Scientist: The target is a bacterial DUF2187 domain-containing protein: MLYVGDLVKIIKIGNPNFGELGRVKELRSAVDDKWALVQTKDDEDYYRISELVMEQRHIPVEGVMEGEAL

The starting antibody Fv, numbered sequentially along each chain, is: VH: QVQLVQSGAEVKKPGSSVKVSCKASGGSISNYIIGWVRQAPGQGLEWMGVILAATGYIDYPQRFQGRVTITADESTATAYMELRSLRSDDTAVYYCARFQVPSPSSFYFDYWGQGTLVTVSS VL: DIQMTQSPSSLSASVGDRVTITCRASDMSKHGLNWYQHKPGEAPKLLIYSNSKLYTGVPSRFSGSGSGTDFTLTINNLQPEDFATYYCQQLLGDTISFGGGTKVEIK

The predicted pose of the binder on its target:
Amino acid sequence: MLYVGDLVKIIKIGNPNFGELGRVKELRSAVDDKWALVQTKDDEDYYRISELVMEQRHIPVEGVMEGEAL
Amino acid sequence: QVQLVQSGAEVKKPGSSVKVSCKASGGSISNYIIGWVRQAPGQGLEWMGVILAATGYIDYPQRFQGRVTITADESTATAYMELRSLRSDDTAVYYCARFQVPSPSSFYFDYWGQGTLVTVSS
Amino acid sequence: DIQMTQSPSSLSASVGDRVTITCRASDMSKHGLNWYQHKPGEAPKLLIYSNSKLYTGVPSRFSGSGSGTDFTLTINNLQPEDFATYYCQQLLGDTISFGGGTKVEIK
């Protein structure tokens, strides 16, 4: 499962950004598939979740504190 | 130290199907992109497709669209390639290999299975 | 129809020779070119990646060069174990493409 802020690698063969790293900026669900907006160095574009490999999990500081204090 | 072990040789008739297996010795293929490449007698190497089991990513070259199905079973650490509607020119050694993409300018097949001979004859 | 053309298709050489194999792509790619060695009865073996980088464990008598559409594999001081077929490989467009191969035979 991907989250906003995660560092991902684009593995879609033939894509201009193949092999590039980017940050997940937005997640979208459609009827048939899930999409992520990914910001690379030079641009941003939408990718199917299956076309992305997570490289580093982003852990929000607020998310860690909210659930665990109670 | 990855080893990919493929199923044994097969003899098939035209019009039938073949399914070749490729098992990873490390007990997991979840983070591997597994590609399939074949070599017909007297011919070069020909890419047939890739799968990344963890995400469900699959890609086939256009010439194999509709005839090939590549799948993976994470629980058995095994990838499969099925080729349908076999013809005599599908006689080849079929290889699985790990496809690595460390950067946009660096990608390769680093670990290969031993190959599976599929002979299609009437 | 993006193609990789290797030259020559075969060559004969002696132990100790220097051999040069070329690979030409029909179009430019921003992705690196790789070289593989393939011996009968064995799986292919990666030699060179990203045009010129030596894969781990590969003898330094192998070297790669080139950019754009023209690439070269050079084997210095050819050894008995180097008699094999050599393939270039690159991502061209949306296709993983291999060259036609160059068979290096003992003279």
């Amino acid at each position: 499962m991907l989250y906003v802020g995660d560092l991902v690698k684009i593995i879609k063969i033939g894509n201009p950004n193949f092999g590039e790293l980017g940050r997940v900026k937005e997640l979208r669900s459609a009827v048939d598939d899930k999409w992520a907006l990914v910001q690379t160095k030079d641009d941003e574009d939408y990718y199917r979740i299956s076309e992305l490999v997570m490289e580093q999990r982003h852990i929000p500081v607020e998310g860690v504190m909210e659930g665990e204090a109670l | 130290q990855v080893q990919l072990v493929q199923s044994g040789a097969e003899v098939k008739k035209p019009g039938s199907s073949v399914k070749v297996s490729c098992k990873a010795s490390g007990g997991s293929i979840s983070n591997y992109i597994i590609g399939w490449v074949r070599q017909a007698p007297g011919q070069g190497l020909e890419w047939m497709g890739v799968i990344l089991a963890a995400t469900g990513y699959i890609d086939y070259p256009q010439r194999f669209q509709g005839r090939v199905t590549i799948t993976a079973d994470e629980s058995t650490a095994t990838a499969y390639m099925e080729l349908r509607s076999l013809r005599s020119d599908d006689t080849a050694v079929y290889y699985c290999a790990r496809f690595q993409v460390p950067s946009p300018s660096s990608f390769y097949f680093d670990y290969w299975g031993q190959g599976t001979l599929v002979t299609v004859s009437s | 129809d993006i193609q990789m053309t290797q030259s020559p298709s075969s060559l004969s050489a002696s132990v100790g020779d220097r051999v040069t194999i070329t690979c030409r792509a029909s179009d430019m790619s921003k992705h690196g070119l790789n070289w593989y060695q393939h011996k009968p009865g064995e799986a292919p073996k990666l030699l060179i990646y990203s045009n010129s980088k030596l894969y781990t464990g590969v003898p330094s008598r192998f070297s790669g060069s080139g950019s754009g559409t023209d690439f070269t594999l050079t084997i210095n001081n050819l050894q008995p174990e180097d008699f094999a077929t050599y393939y270039c490989q690159q991502l061209l467009g949306d296709t993983i493409s291999f060259g036609g191969g160059t068979k290096v035979e003992i003279k």

Colleague: All structures and binding effects here are computed predictions, not laboratory measurements.

Scientist: Is the variant with VH I33V, L52I and P102W a better binder than the starting design?

Colleague: No, it's predicted to be far poorer. Originally, I33 in CDR-H1 and L52 in CDR-H2 rest against target I11, while P102 in CDR-H3 grazes target K9. The variant has no reliable placement on the target, and no single substitution can be blamed. The start remains our working design.

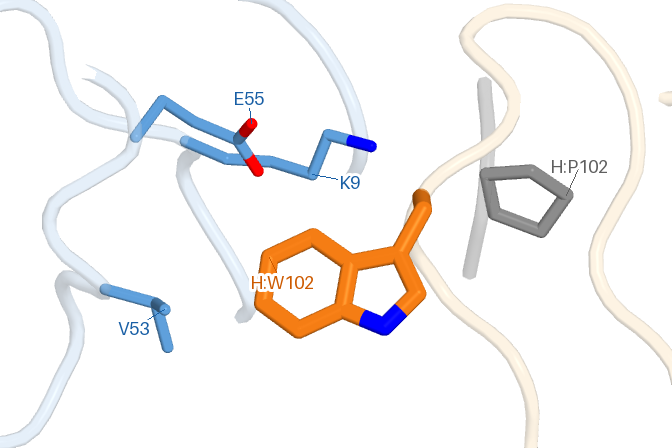
VH P102W near target K9, V53 and E55, with the old side chain gray, the new one orange and target residues blue. Only one of the repeated predictions is pictured each time, with dashes for its possible hydrogen bonds; some don't hold up in repeat predictions, and the text doesn't count them.

Scientist: What does VL D94W do to the interaction?

Colleague: It loosens it, in the prediction. This CDR-L3 aspartate only brushes target I13 and G14. Tryptophan may be too bulky there, but the modelled complex is too uncertain to tell.

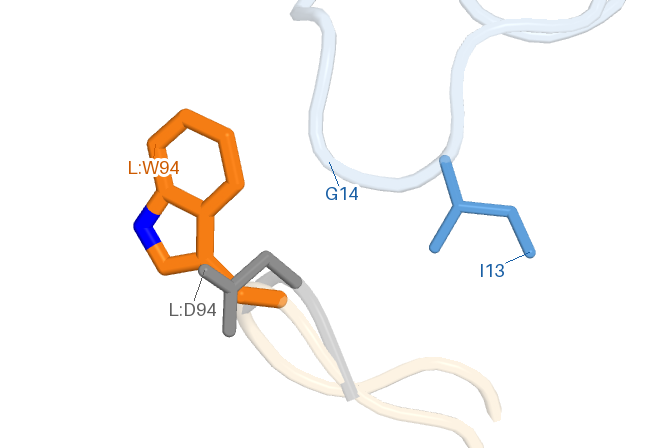
VL D94W beside target I13 and G14.

Scientist: Is complex formation favored or disfavored by VH F107N?

Colleague: Strongly favored, computationally, so this becomes the working design. Both residues at this CDR-H3 position touch target F18, while VH W47 loses target I13 and VH F99 loses F18. Those contacts don't explain the gain, though a smaller side chain might relieve crowding.

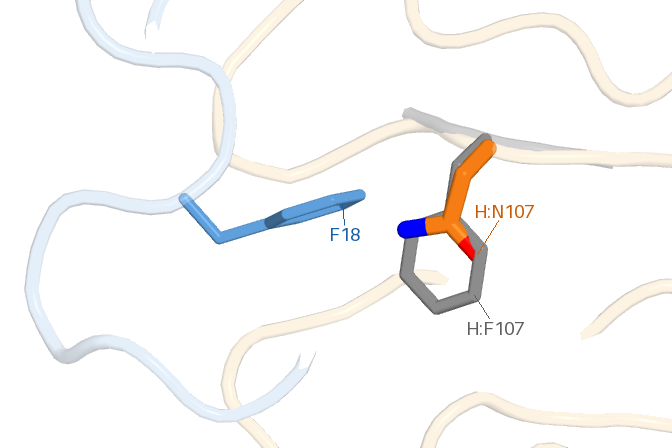
VH F107N with target F18.

Scientist: True or false: VH L52V would cost some binding.

Colleague: True, binding is predicted to drop. Valine still meets target I11, but being shorter, it may cover that hydrophobic side chain less well. Leucine stays.

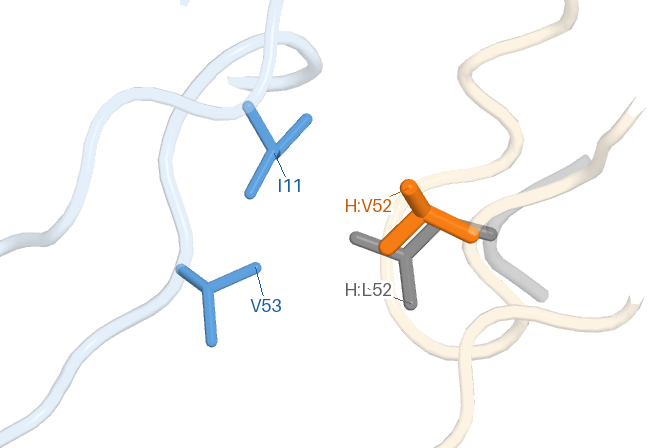
VH L52V near target I11 and V53.

Scientist: Is the VH Y57L variant a stronger binder than the working design?

Colleague: No, it's modelled as much weaker. This CDR-H2 tyrosine lies against target I11, K12, S50 and E51 and hydrogen-bonds to the I13 backbone. Leucine keeps only K12 and E51, and a new salt bridge from VH D59 to target K12 apparently can't compensate.

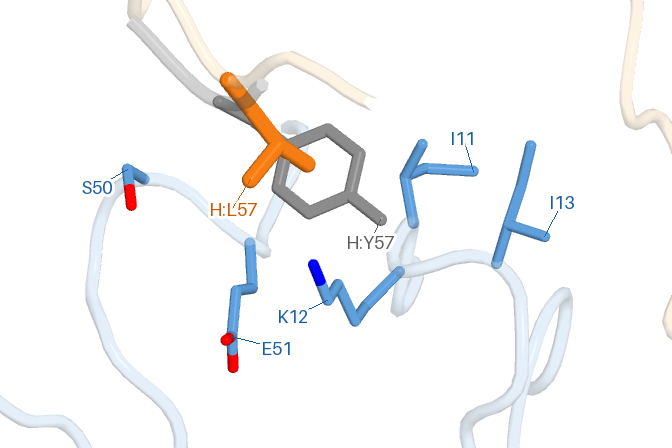
VH Y57L among target I11, K12, I13, S50 and E51.

Scientist: Does VH Y57M make a better binder?

Colleague: No, a far poorer one by prediction. Methionine preserves the contacts with target I11, K12, S50 and E51, and VL I96 picks up target I13, but the hydrogen bond disappears. Both replacements lack tyrosine's hydroxyl and flat ring, suggesting that nonpolar contact alone isn't enough. Tyrosine stays.

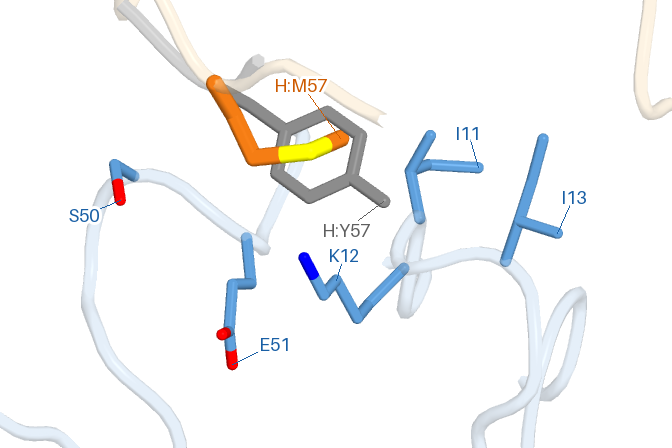
VH Y57M among target I11, K12, I13, S50 and E51.

Scientist: How does VH P102L affect the interaction?

Colleague: It's predicted to tighten it, and we carry it forward. Proline grazes target K9, and leucine only skims K9 and G19. Elsewhere, VH V101 gains target I11, while VH W47 and VL I96 gain target I13. Removing proline's backbone constraint may let CDR-H3 settle better.

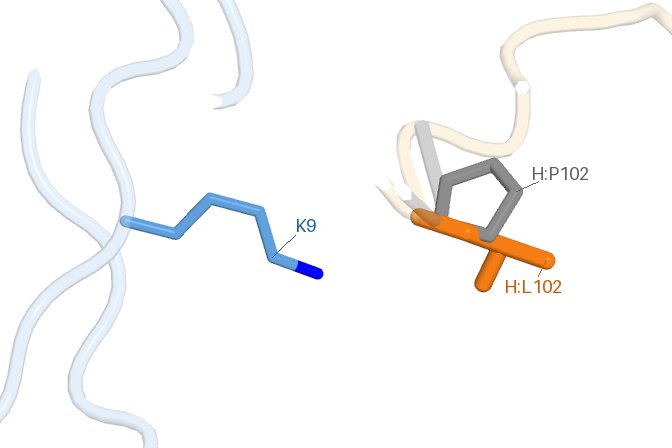
VH P102L next to target K9.

Scientist: Does VH L52Y favor or disfavor complex formation?

Colleague: Neither; predicted formation is about the same. Tyrosine keeps target I11 and reaches V53, and VH D59 meets target I13. The larger ring seems to fit without an evident benefit, so the working design keeps leucine.

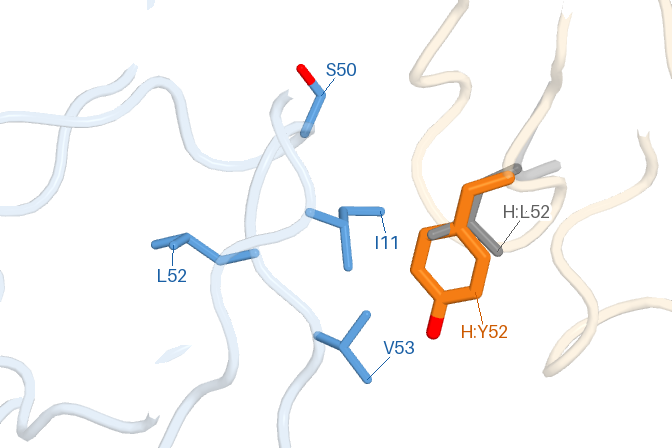
VH L52Y with target I11, S50, L52 and V53.

Scientist: True or false: combining VH L52Y and A53S with VL K53I would cost binding.

Colleague: False; modelled binding is retained at a similar level. Tyrosine again spans target I11 and V53. Neither VH position 53 in CDR-H2 nor VL position 53 in CDR-L2 engages the target consistently, before or after, which may explain their tolerance. None is adopted.

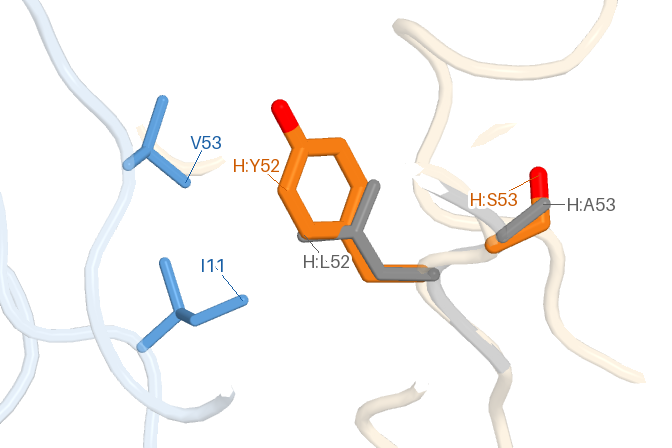
VH L52Y and A53S, shown with target I11 and V53.

Scientist: Is the VL I96M variant stronger than the working design?

Colleague: No, they're predicted to be equivalent. Either hydrophobic side chain at this CDR-L3 position leans on target I13, so isoleucine stays.

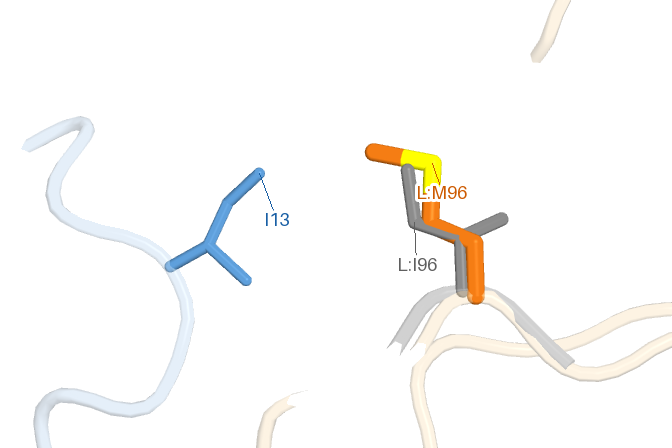
VL I96M against target I13.

Scientist: Would VH L102Y give a better binder?

Colleague: No, they're computed to be on par. Tyrosine, like leucine, only skims target K9 and G19, so the ring seems to find little extra to hold. We keep leucine.

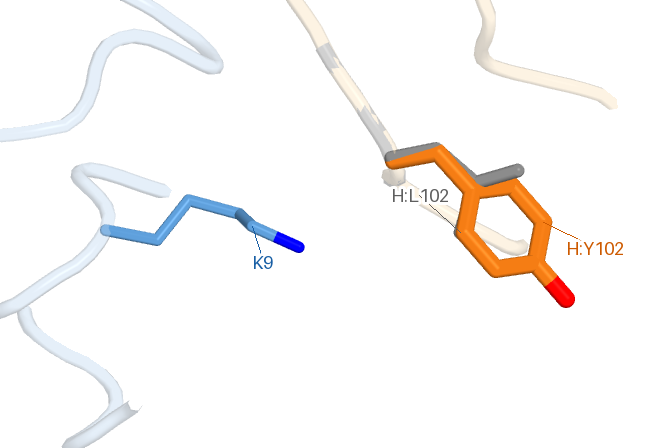
VH L102Y next to target K9.

Scientist: What do VH I33Y and P104K with VL K30L do to the interaction?

Colleague: They loosen it greatly, in the model. VH Y33 keeps target I11 and adds a hydrogen bond to its backbone. In CDR-H3, K104 trades proline's packing against target G19 and E20 for an E20 salt bridge and a hydrogen bond to the target P16 backbone. VH L102 also bonds to target K9.

However, VL K30L in CDR-L1 removes that lysine's own bond to P16, VH W47 and V50 lose target I13, and VH Y57 loses target S50. The new polar contacts may not repay these losses, though the substitutions can't be judged separately.

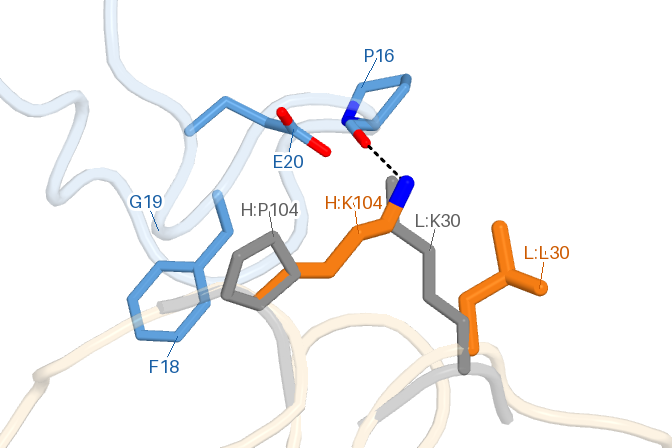
VH P104K and VL K30L around target P16, F18, G19 and E20.

Scientist: Is complex formation favored or disfavored by VH I33L, L52Y and V101F together?

Colleague: Favored, by prediction, giving a new working design. VH L33 shifts from target I11 to F18, and VH Y52 covers target I11 and V53. In CDR-H3, F101 keeps valine's backbone hydrogen bond to target K9 and its contacts with I11 and F18, adding packing against K9 and V53.

VH Y57 gains packing with target I13, VH F99 regains F18, and VH L102's backbone bonds to K9. Meanwhile VH V50 loses I13, and VL K30 loses its bond to P16. Fuller hydrophobic coverage plausibly helps, but the credit belongs to the combination.

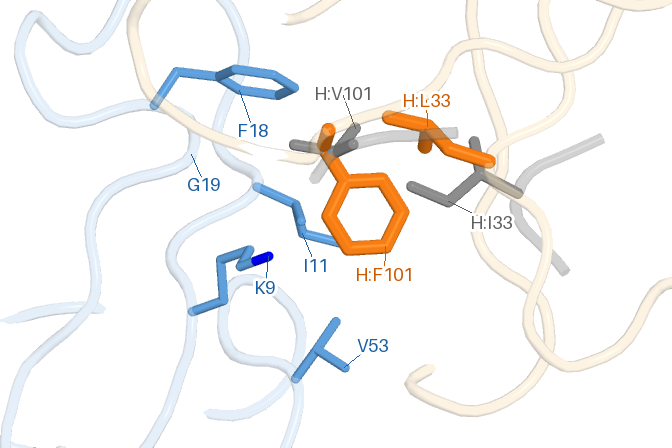
VH V101F and I33L with target K9, I11, F18, G19 and V53.

Scientist: True or false: VL L91V would sacrifice binding.

Colleague: True, and the predicted loss is large. Both residues at this CDR-L3 position touch target F18. VH Y57 loses its packing with target I13, while VH F99 gains I13 and VL K30 forms a salt bridge with target E20. The contacts don't readily explain so large a drop, but leucine's reach may support the surrounding fit.

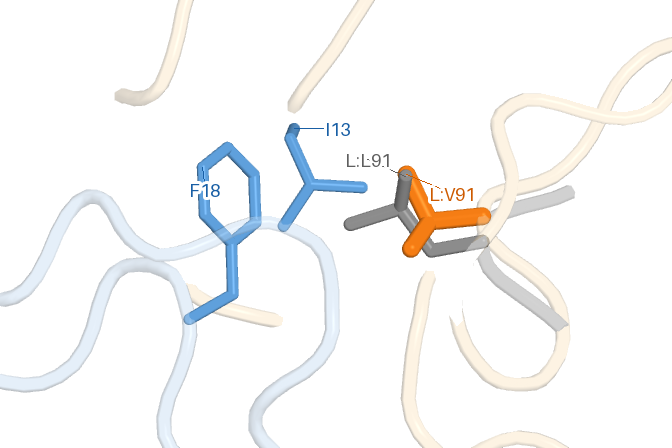
VL L91V near target I13 and F18.

Scientist: Is the variant with VH Y57L, VH F101E and VL T95F stronger?

Colleague: No, it's expected to be far weaker, with no dependable bound arrangement. It removes both aromatics, putting a charge where F101 meets hydrophobic target residues, and enlarges a CDR-L3 threonine that brushes target I13. Y57L alone was damaging earlier and could account for much of this.

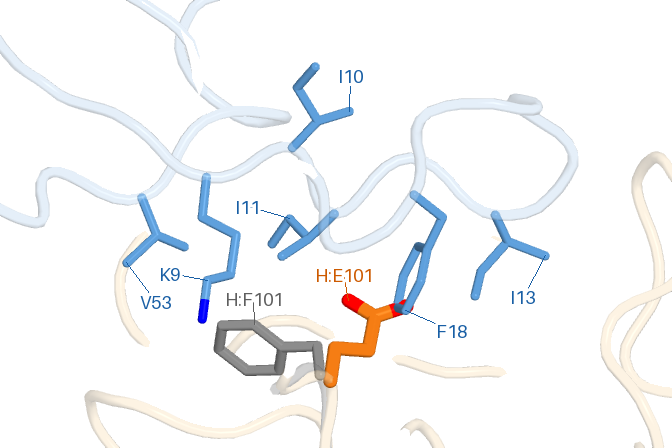
VH F101E laid onto the earlier design's pose, with target K9, I10, I11, I13, F18 and V53.

Scientist: Is VL I96V a better binder than the working design?

Colleague: No, the predictions put them level. Valine still reaches target I13, as isoleucine and methionine do, so side-chain length seems forgiving here. Isoleucine stays.

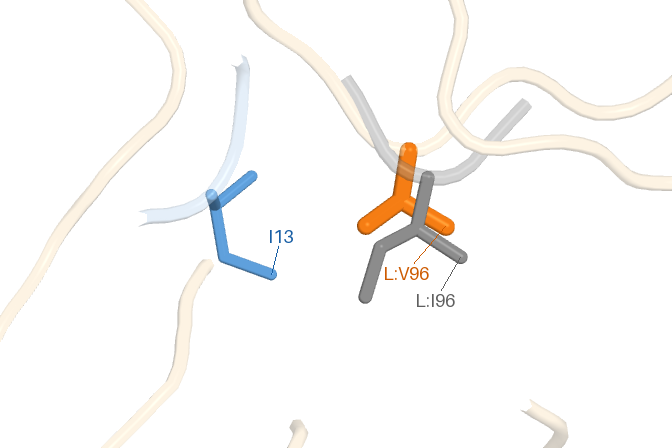
VL I96V against target I13.

Scientist: What happens to the interaction with VH Y52F, D59P and L102F?

Colleague: It's predicted to loosen. F52 retains target I11 and V53, F102 retains the backbone bond to target K9, and P59 in CDR-H2 presses on target I13, which aspartate only grazed. These contacts don't explain the decline. Proline might strain the backbone, but this variant doesn't isolate it.

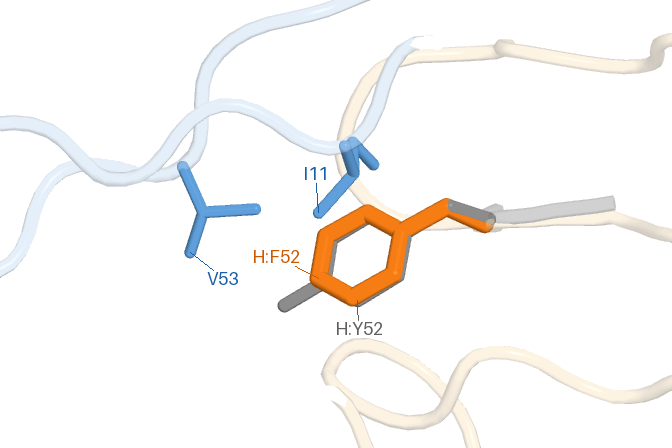
VH Y52F with target I11 and V53.

Scientist: Does VH F101K favor or disfavor the complex?

Colleague: It disfavors it, computationally. Lysine gives up the backbone hydrogen bond and the packing against target I11, F18 and V53, only grazing K9, although VH L102 picks up F18. A positive charge probably suits neither that hydrophobic patch nor the neighboring target lysine.

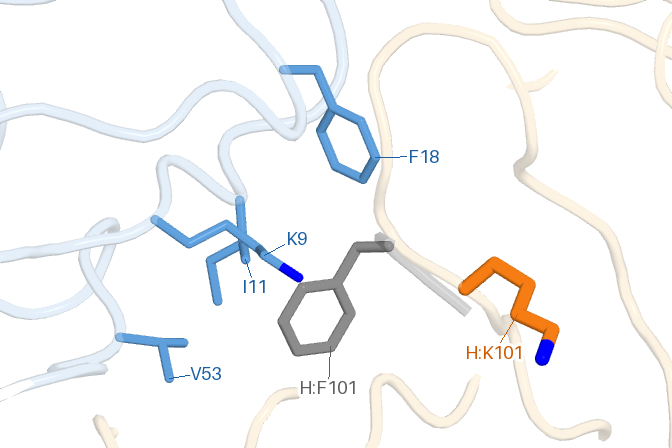
VH F101K with target K9, I11, F18 and V53.

Scientist: Which design is best overall?

Colleague: The one carrying VH I33L, L52Y, V101F, P102L and F107N, with VL unchanged. It's predicted to bind far better than the start, with a confidently modelled interface: VH: QVQLVQSGAEVKKPGSSVKVSCKASGGSISNYLIGWVRQAPGQGLEWMGVIYAATGYIDYPQRFQGRVTITADESTATAYMELRSLRSDDTAVYYCARFQFLSPSSNYFDYWGQGTLVTVSS VL: DIQMTQSPSSLSASVGDRVTITCRASDMSKHGLNWYQHKPGEAPKLLIYSNSKLYTGVPSRFSGSGSGTDFTLTINNLQPEDFATYYCQQLLGDTISFGGGTKVEIK

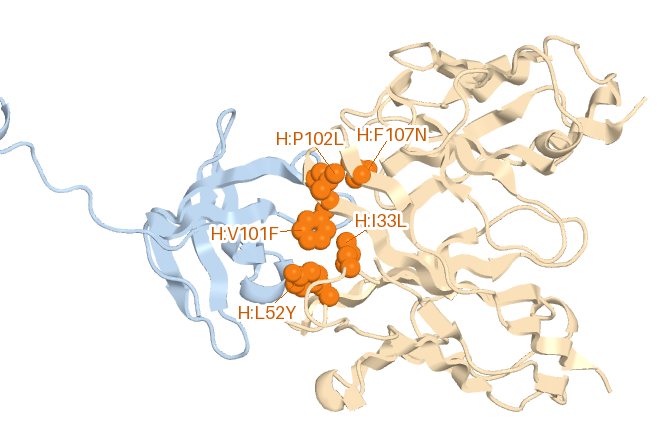
The whole final complex, with the target pale blue, the binder pale orange and side chains that differ from the start as orange spheres.

Scientist: What does this target want from a binder?

Colleague: The predictions favor hydrophobic coverage of target I11, I13, F18 and V53, secured by hydrogen bonds to the target backbone. They favor tyrosine at VH 57, bonding to I13, and leucine at VL 91 against F18. At VH 101 they prefer phenylalanine to lysine, with the backbone at VH 101 and 102 bonding to target K9. VH L33 and F99 also cover F18, and VH T55 bonds to target S50.

Asparagine is preferred to phenylalanine at VH 107. Leucine or tyrosine suits VH 52 and 102, and VL 96 accepts isoleucine, methionine or valine. The predictions argue against shortening VH 52 or VL 91 to valine, losing the VH 57 tyrosine, putting charge at VH 101, keeping proline at VH 102 or placing tryptophan at VL 94.